# A nanobody against an Asp23/Gls24 family protein

The target was an Asp23/Gls24 family envelope stress response protein from Eubacteriales, and the binder was a 121-residue nanobody.

Target sequence: MDVQNTIGGSLQISTDVLAKIARLAALEVGGVAEVTTGNGQNVRRLLSRTGLQKPVSVSLEDGVAAVTVHLTASYGQKIMPLCEKVQENVKQTIQNMTGITVSRVDVLVVGLAQPEAQD

Starting nanobody: QVQLVESGGGLVQAGGSLRLSCAASGFTSSNYATHWYRQAPGKEREWVAAILNFADWTHYADSVKGRFTISRDNAKNTVYLQMNSLKPEDTAVYYCNVALRIVTSGESDYWGQGTQVTVSS

Computed backbone of the complex, before any changes:
């Protein structure tokens, strides 16, 4: 009985599963349009050929995760409050679902989504 | 609204097996984690196992690893805990807990009423 009220035991989890949790958590925040590395098809194709740039990256050292999320925001969003909500939701979701401590969530807003039509 | 119903508890002799179920209803979100916790008389609540309904991941407390298996049936929104090789120290009330993502300051988790497991020596 090492730790009460916490998820314990020897933890084995891939950074891909953590990245999936983070992506889903970011998308749940109102004002997030896409979790994506960026603009235009040509940029994504180039980055895929030259390196592994993913819209969510996770490093896991000594059981502590650091997360980076790239996203586009919906038009008209206040960016700082949006990023704060994403940071908090990603951190809390990973900790609540897996018990893994998250030291940092970096949110990079790489663009704005245009409104589909004028409402 | 949201309901979690545990079942499958009971009295069993040491070395026996039980399968607990946690049926969930009333959720609007399709992505969550389910945990099992247990609490023996006079002790603090202890985490037992976890599963995600949207990714291939399970995790167990060291005290139950190799004896307990958590699984899910997403079509029925039900999570199972197969408990084998039961010991008297596994005697407890077992609770299921569903952890949701926090979207707009709504509730982040839900708890069932619990089901009693008693393992006699």
């Amino acid at each position: 009985m090492d730790v009460q009220n916490t998820i314990g035991g020897s933890l084995q989890i891939s950074t891909d599963v953590l990245a999936k949790i983070a992506r889903l958590a970011a998308l749940e925040v109102g004002g997030v349009a896409e979790v994506t590395t960026g603009n235009g098809q040509n940029v994504r194709r180039l980055l895929s050929r030259t390196g592994l740039q993913k819209p969510v990256s996770v490093s896991l050292e000594d059981g502590v995760a650091a997360v980076t999320v790239h996203l586009t925001a919906s038009y008209g969003q206040k960016i700082m409050p949006l990023c704060e909500k994403v940071q908090e939701n990603v951190k809390q979701t990973i900790q609540n679902m897996t018990g893994i401590t998250v030291s940092r969530v970096d949110v990079l807003v790489v663009g704005l989504a245009q409104p589909e039509a004028q409402d | 609204q949201v309901q979690l119903v545990e079942s499958g508890g009971g009295l069993v002799q040491a070395g026996g097996s039980l399968r607990l179920s946690c049926a969930a209803s009333g959720f609007t979100s399709s992505n969550y984690a389910t945990h099992w916790y247990r609490q023996a008389p006079g002790k603090e609540r202890e985490w037992v196992a976890a599963i995600l309904n949207f990714a291939d991941w399970t995790h167990y407390a060291d005290s139950v690893k190799g004896r307990f298996t958590i699984s899910r049936d997403n079509a029925k929104n039900t999570v199972y805990l197969q408990m084998n090789s039961l010991k008297p120290e596994d005697t407890a009330v077992y609770y299921c807990n569903v952890a949701l993502r926090i979207v707009t300051s709504g509730e982040s988790d839900y708890w069932g009423q619990g089901t009693q497991v008693t393992v006699s020596s």

Nothing was measured at the bench: all structures and effects on binding were computed. Residues are numbered sequentially along each chain, not by an antibody scheme, and belong to the binder unless assigned to the target.

The site comprised helical stretches of the target, V17 to E28 and N89 to T98, and a loop near its N-terminus. In the starting model, A33 of CDR1 and L52 and F54 of CDR2 gathered around target M97, while W57 and H59 reached the loop. CDR3 ran past target E28, N89, Q92, T93 and N96. Each variant was built from, and compared with, the best design so far, called the working design.

## 1. L52V and S108K

L52V with S108K left the nanobody a much weaker predicted binder. L52 had rested against target I21 and M97, while S108 only grazed target N96; the variant could not be placed reliably. The shorter valine may have left a hydrophobic gap, but its effect could not be separated from the lysine's.

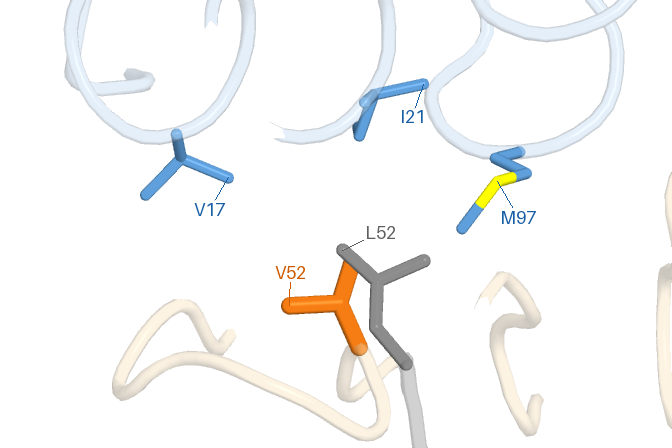
L52V beside target V17, I21 and M97, with the old side chain gray, the new one orange and target residues blue. These views use one predicted model apiece and draw its polar contacts as dashes; a bond that most other predictions lack is treated as absent in the text.

## 2. F54L and R101D

For F54L with R101D, the computed consequence for complex formation was a large loss. F54 had covered target I21, L24 and M97, and R101 had formed a salt bridge with target E28. No dependable binding geometry emerged. Aspartate would be expected to repel that glutamate, although removing the aromatic ring may also have mattered.

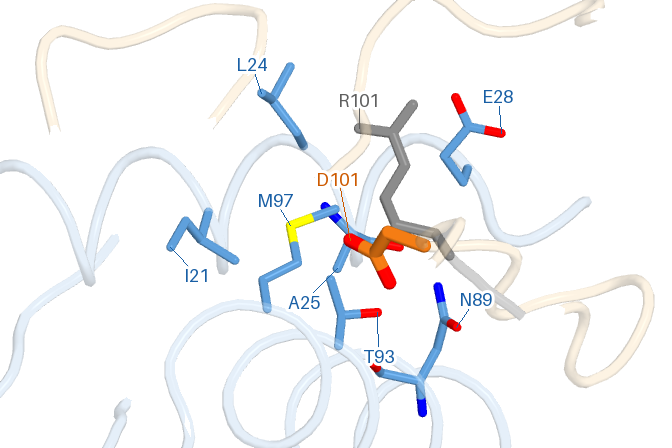
R101D, superimposed on the earlier pose, near target L24, E28 and T93.

## 3. H59Y and I102N

H59Y and I102N were predicted to weaken binding sharply. H59 had lain against target L11, and I102 against target Q92, with its backbone hydrogen-bonded to target N89. The variant's position was uncertain. Polar asparagine may have been a poor substitute for an aliphatic side chain, or tyrosine too large for its place.

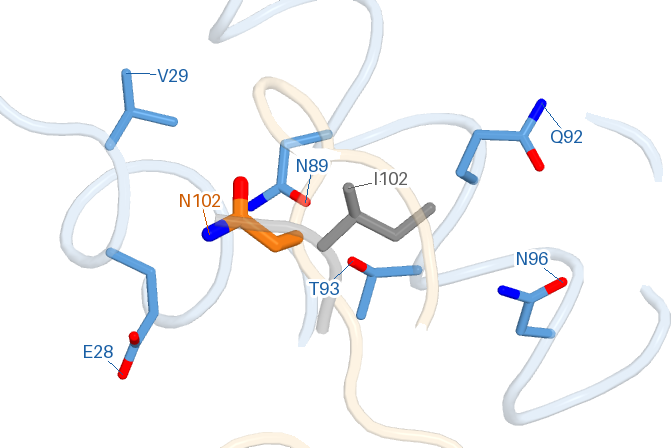
I102N, overlaid on the earlier pose, near target N89, Q92 and T93.

## 4. D109N

What D109N did was boost predicted binding. D109 had made no lasting contact, whereas N109 hydrogen-bonded to target N96, and the backbones of L100 and S108 gained bonds to the same residue. An amide can donate a hydrogen bond where a carboxylate cannot, which plausibly helped CDR3 settle around target N96. This variant became the working design.

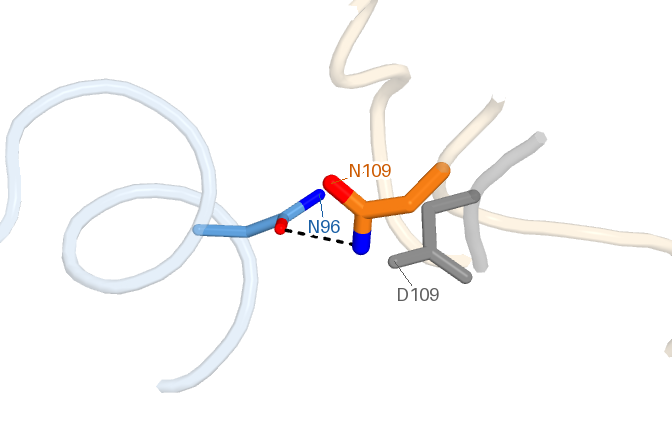
D109N beside target N96.

## 5. A55L and W57L

The pairing of A55L and W57L was computed to be strongly unfavorable. W57 had contacted target I13, V17 and T98 and bonded to the backbone of target Q12; A55 had only brushed target V17 and K20. No convincing complex was found. Leucine lacks the indole's breadth and its NH donor, a likely cost, though crowding at position 55 was also possible.

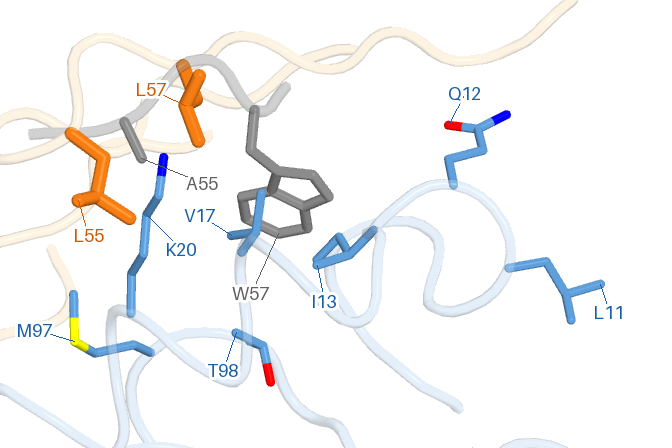
W57L and A55L near target Q12, I13, V17, K20 and T98.

## 6. I102V and S105G

The binder bearing I102V and S105G was predicted to engage the target more tightly than the working design did, and both mutations were kept. V102 retained the backbone bonds to target N89 and T93 and the contact with target Q92, though not isoleucine's contact with target N96. Position 105 made no persistent contact before or after. These contacts did not explain the gain.

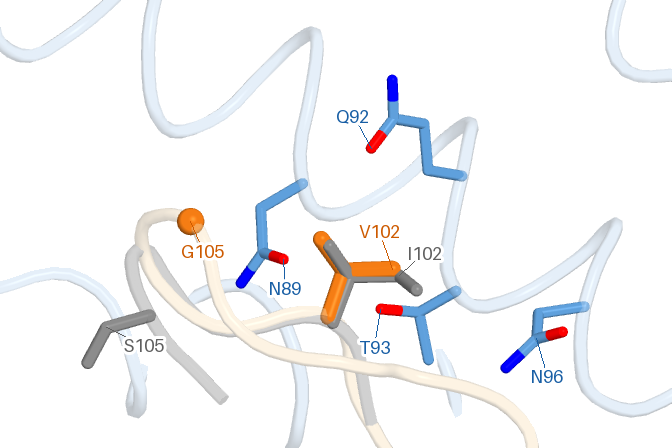
I102V and S105G with target N89, Q92, T93 and N96.

## 7. L100E and V102S

L100E with V102S made the nanobody a far weaker binder in the model. Position 100 lost its backbone bond to target N96, and position 102 its bonds to target N89 and T93. S108 and N109 also let go of target N96. Since the new residues had the same backbone groups available, the old nonpolar side chains, one or both, probably helped to position the loop.

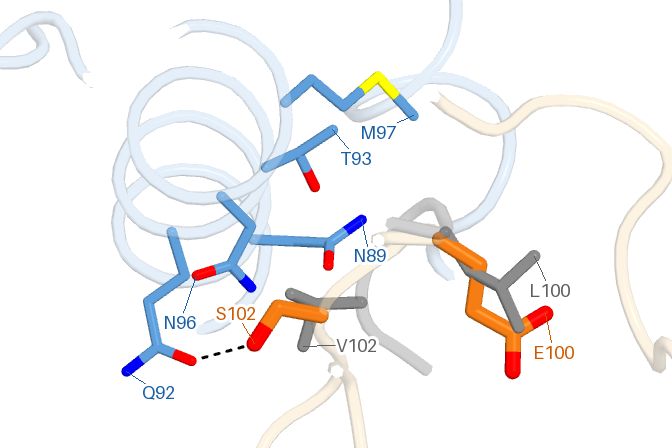
V102S and L100E near target N89, T93, N96 and M97.

## 8. F54Q and H59F

F54Q and H59F brought a large predicted loss in complex formation. F54 had lain across target K20, I21, L24 and M97, and H59 against target L11; the variant had no well-defined placement. Glutamine seemed ill suited to that largely nonpolar surface, while phenylalanine removed histidine's capacity for hydrogen bonding. Either could have contributed.

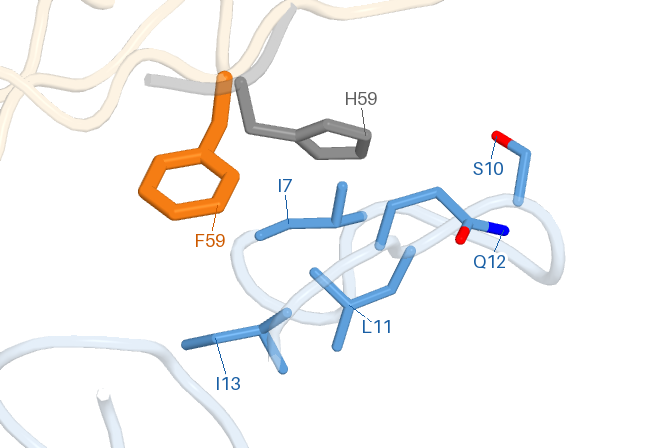
H59F, superimposed on the earlier pose, near target I7, S10, L11 and Q12.

## 9. G106R and S108A

G106R and S108A strengthened modelled binding and were carried forward. G106 had had no regular partner, but R106 formed a salt bridge with target E28. A108 kept the backbone bond to target N96, so that bond did not need serine's hydroxyl. The new charge pair was the most visible explanation, although neither mutation was tried alone.

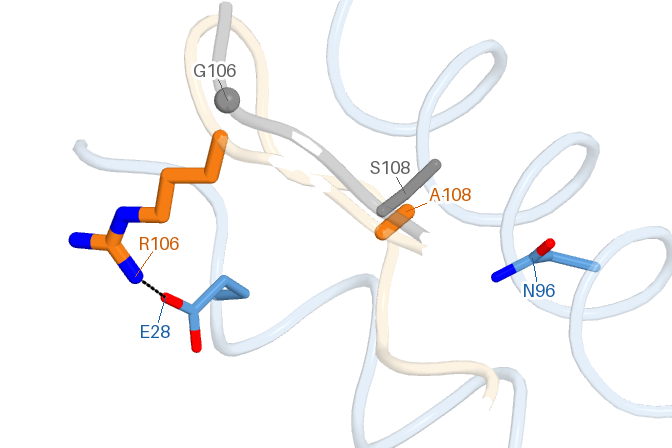
S108A and G106R with target E28 and N96.

## 10. L52S and V102I

The effect of L52S with V102I was to reduce predicted binding greatly. L52 had touched target M97, and V102 had been anchored to target N89 and T93; the variant could not be positioned with confidence. Isoleucine had already served at position 102 in earlier working designs, so suspicion fell mainly on the small, polar serine.

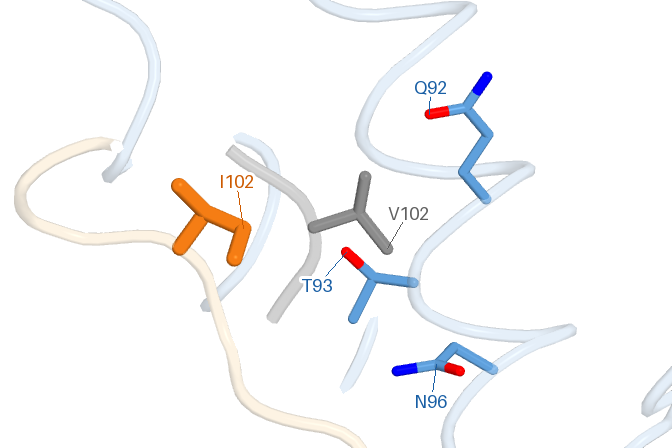
V102I, overlaid on the earlier pose, near target Q92, T93 and N96.

## 11. Y32W and A108G

Y32W with A108G was, by prediction, highly unfavorable. Tryptophan, like tyrosine before it, merely skimmed target M97. G108 lost the backbone bond to target N96, and V103 lost contact with target E28. Glycine's flexibility may have loosened a segment that serine and alanine both held in place, though a cost from the larger ring at position 32 was not excluded.

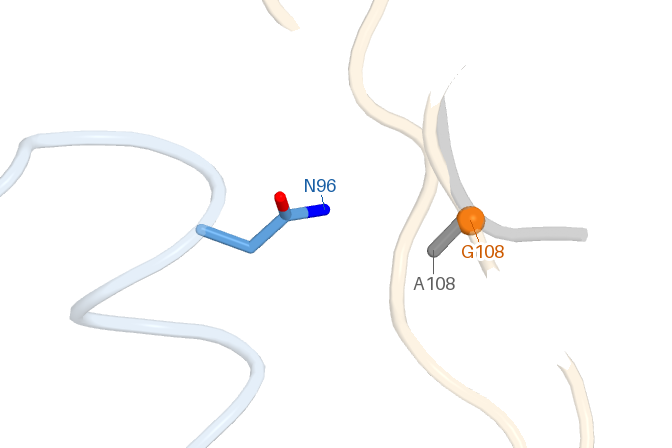
A108G beside target N96.

## 12. F54Y and D56S

With F54Y and D56S, the binder was expected to hold the target much less tightly than the working design did. F54 had sat on target I21, L24 and M97, whereas D56 had scarcely reached target V17. No reliable arrangement was obtained. Burying tyrosine's hydroxyl may have been costly, or D56 may have supported the shape of CDR2.

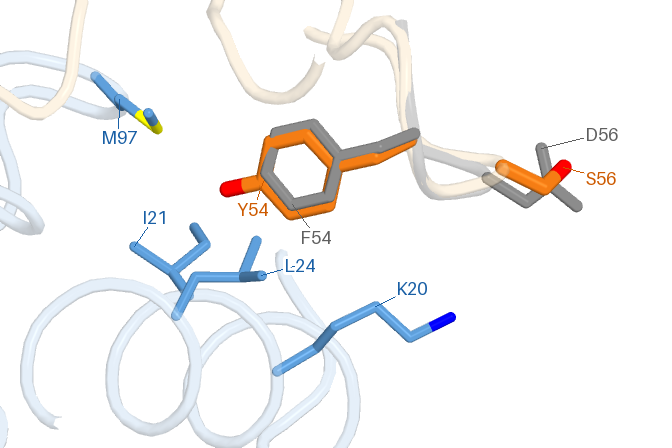
F54Y and D56S, superimposed on the earlier pose, with target K20, I21, L24 and M97.

## 13. L52F and L100F

L52F and L100F left a much poorer predicted binder. L52 had pressed against target M97, and the L100 backbone had bonded to target N96; how the variant would sit was unresolved. Both mutations preserved hydrophobic character, so the trouble more likely lay in the bulk or shape of a ring at one position or both.

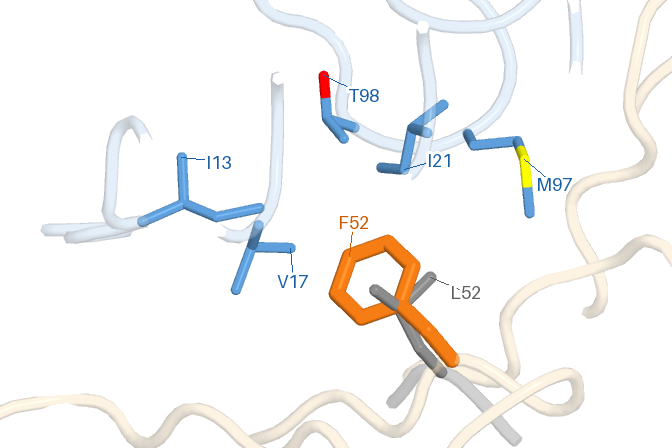
L52F among target I13, V17, I21, M97 and T98.

## 14. L52D

For L52D alone, the modelled result was a large loss of binding. Leucine's contact with target M97 gave way to a complex with no trustworthy geometry. Here the effect belonged to position 52 itself, probably because a carboxylate is costly to strip of water and place against a nonpolar surface with no compensating charge.

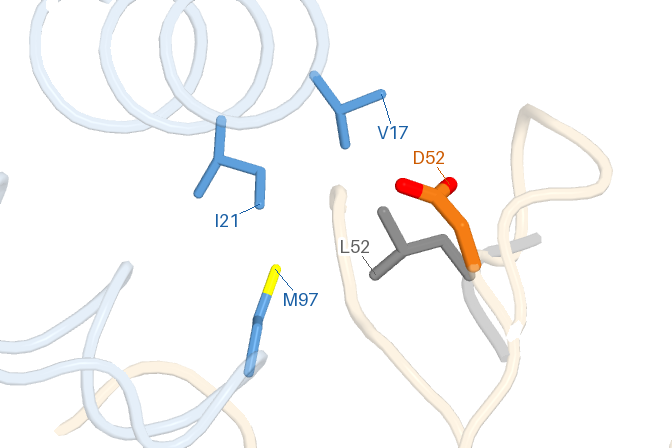
L52D, overlaid on the earlier pose, near target V17, I21 and M97.

## 15. A33S and F54K

A33S and F54K severely weakened computed binding. Both original residues had contacted target M97, with F54 extending to target I21 and L24, and the variant found no clear seat. Bringing a hydroxyl and a charge to the same hydrophobic patch was the likely cause, in unknown proportions.

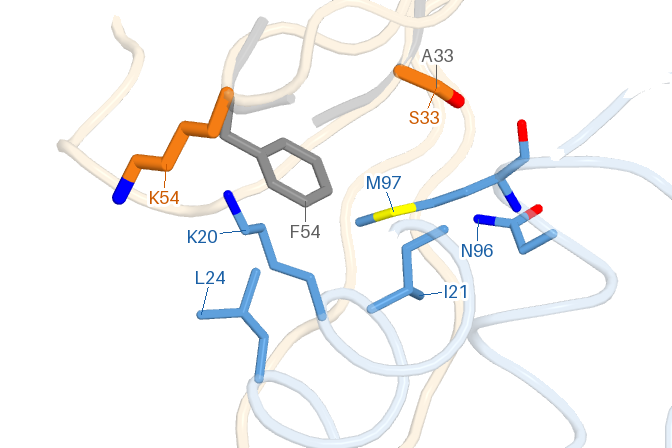
F54K and A33S, superimposed on the earlier pose, near target I21, L24 and M97.

## 16. R101P

What R101P did was improve predicted binding, and it joined the working design. R101 had lain along target L24 and T93 and paired with target E28. Proline gave up that salt bridge and nestled against target E28 and M97. With R106 already paired to the glutamate, R101 may have become dispensable, and proline's ring may have stiffened CDR3 in a suitable conformation.

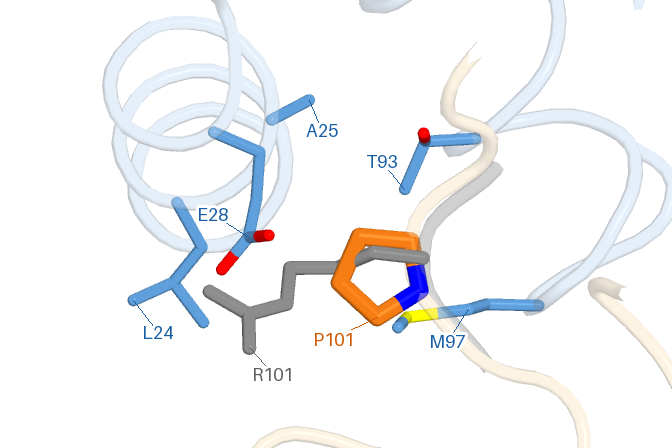
R101P among target L24, E28, T93 and M97.

## 17. W57L and L100F

W57L with L100F was strongly unfavorable in the prediction. L57 still touched target I13 but lost tryptophan's contacts with target L11 and T98 and its bond to the backbone of target Q12. H59 shifted from target G8 and S10 to target Q12, and L52 parted from target M97. F100 lacked the backbone bond to target N96. Both loops were disturbed, so neither mutation could be singled out.

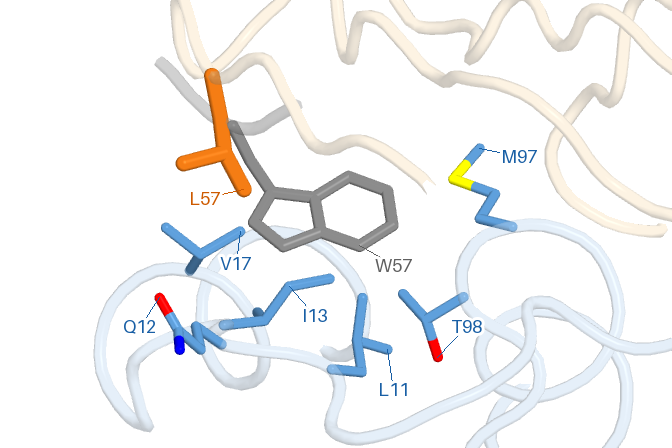
W57L near target L11, Q12, I13 and T98.

## 18. N31F and A33H

The binder carrying N31F and A33H was modelled as engaging the target far less tightly than the working design. N31 had met target L24, and A33 target M97; the variant's orientation was undetermined. Histidine may have overfilled a space suited to a methyl group, though phenylalanine added bulk as well.

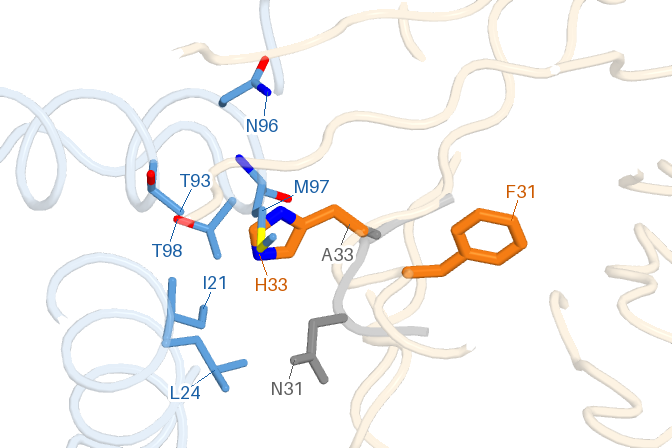
A33H and N31F, overlaid on the earlier pose, near target L24, N96 and M97.

## 19. F54T

F54T left the nanobody a weaker predicted binder and was not kept. T54 touched target K20 and formed a backbone hydrogen bond with it, but gave up the ring's contacts with target I21, L24 and M97. P101 also lost target M97, and V103 lost target E28. The new bond apparently did not repay the missing hydrophobic cover.

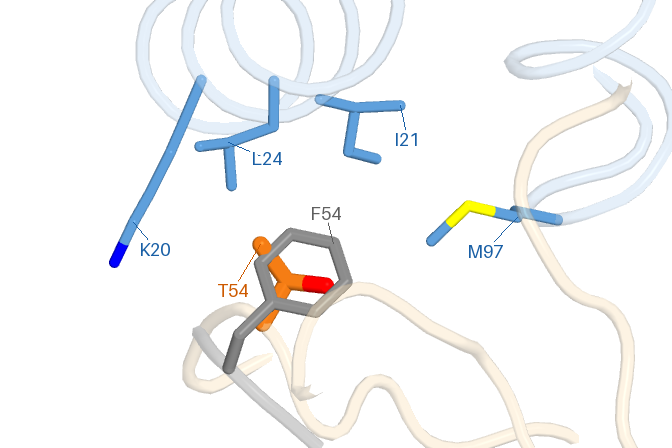
F54T beside target K20, I21, L24 and M97.

## The resulting design

The best design overall was variant 16, which carried R101P, I102V, S105G, G106R, S108A and D109N, all in CDR3. It was predicted to bind far better than the starting nanobody, and its interface was modelled with confidence.

Final nanobody: QVQLVESGGGLVQAGGSLRLSCAASGFTSSNYATHWYRQAPGKEREWVAAILNFADWTHYADSVKGRFTISRDNAKNTVYLQMNSLKPEDTAVYYCNVALPVVTGREANYWGQGTQVTVSS

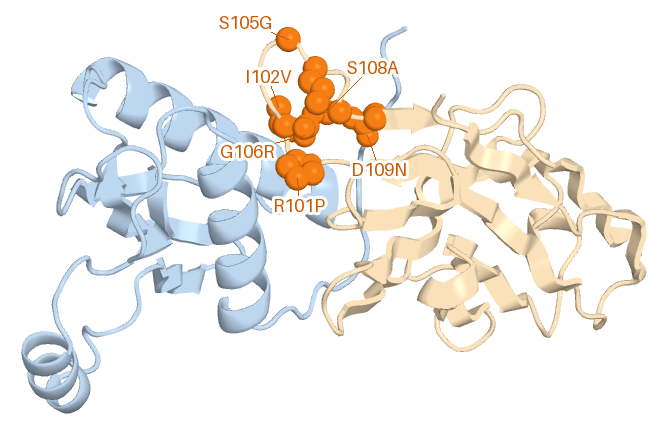
The whole final complex, with the target pale blue, the binder pale orange and the side chains that differ from the start as orange spheres.

## What this target asks of a binder

The predictions favored a close nonpolar fit over target I21, L24 and M97, supplied by a small A33, an aliphatic L52 and an aromatic F54. Single mutations supported this at positions 52 and 54; the evidence at 33 came only from pairs. Along the target's N-terminal loop, they favored keeping W57 and H59, whose rings offer both packing and hydrogen bonds to the target backbone. Framework residues Y37, R45, W47, D62 and W111 also met that loop but were never varied.

In CDR3, they favored backbone bonds from L100 and A108 to target N96 and from V102 to target N89 and T93, together with a neutral amide at 109. Near target E28, the preferred combination was arginine at 106 and proline at 101.

The predictions argued against charged or small polar residues on the patch around target M97. Less certainly, since the mutations came in pairs, they also disfavored extra bulk at 33, 52 or 100, leucine at 57, acidic residues at 100 or 101, polar residues at 102, and glycine or lysine at 108.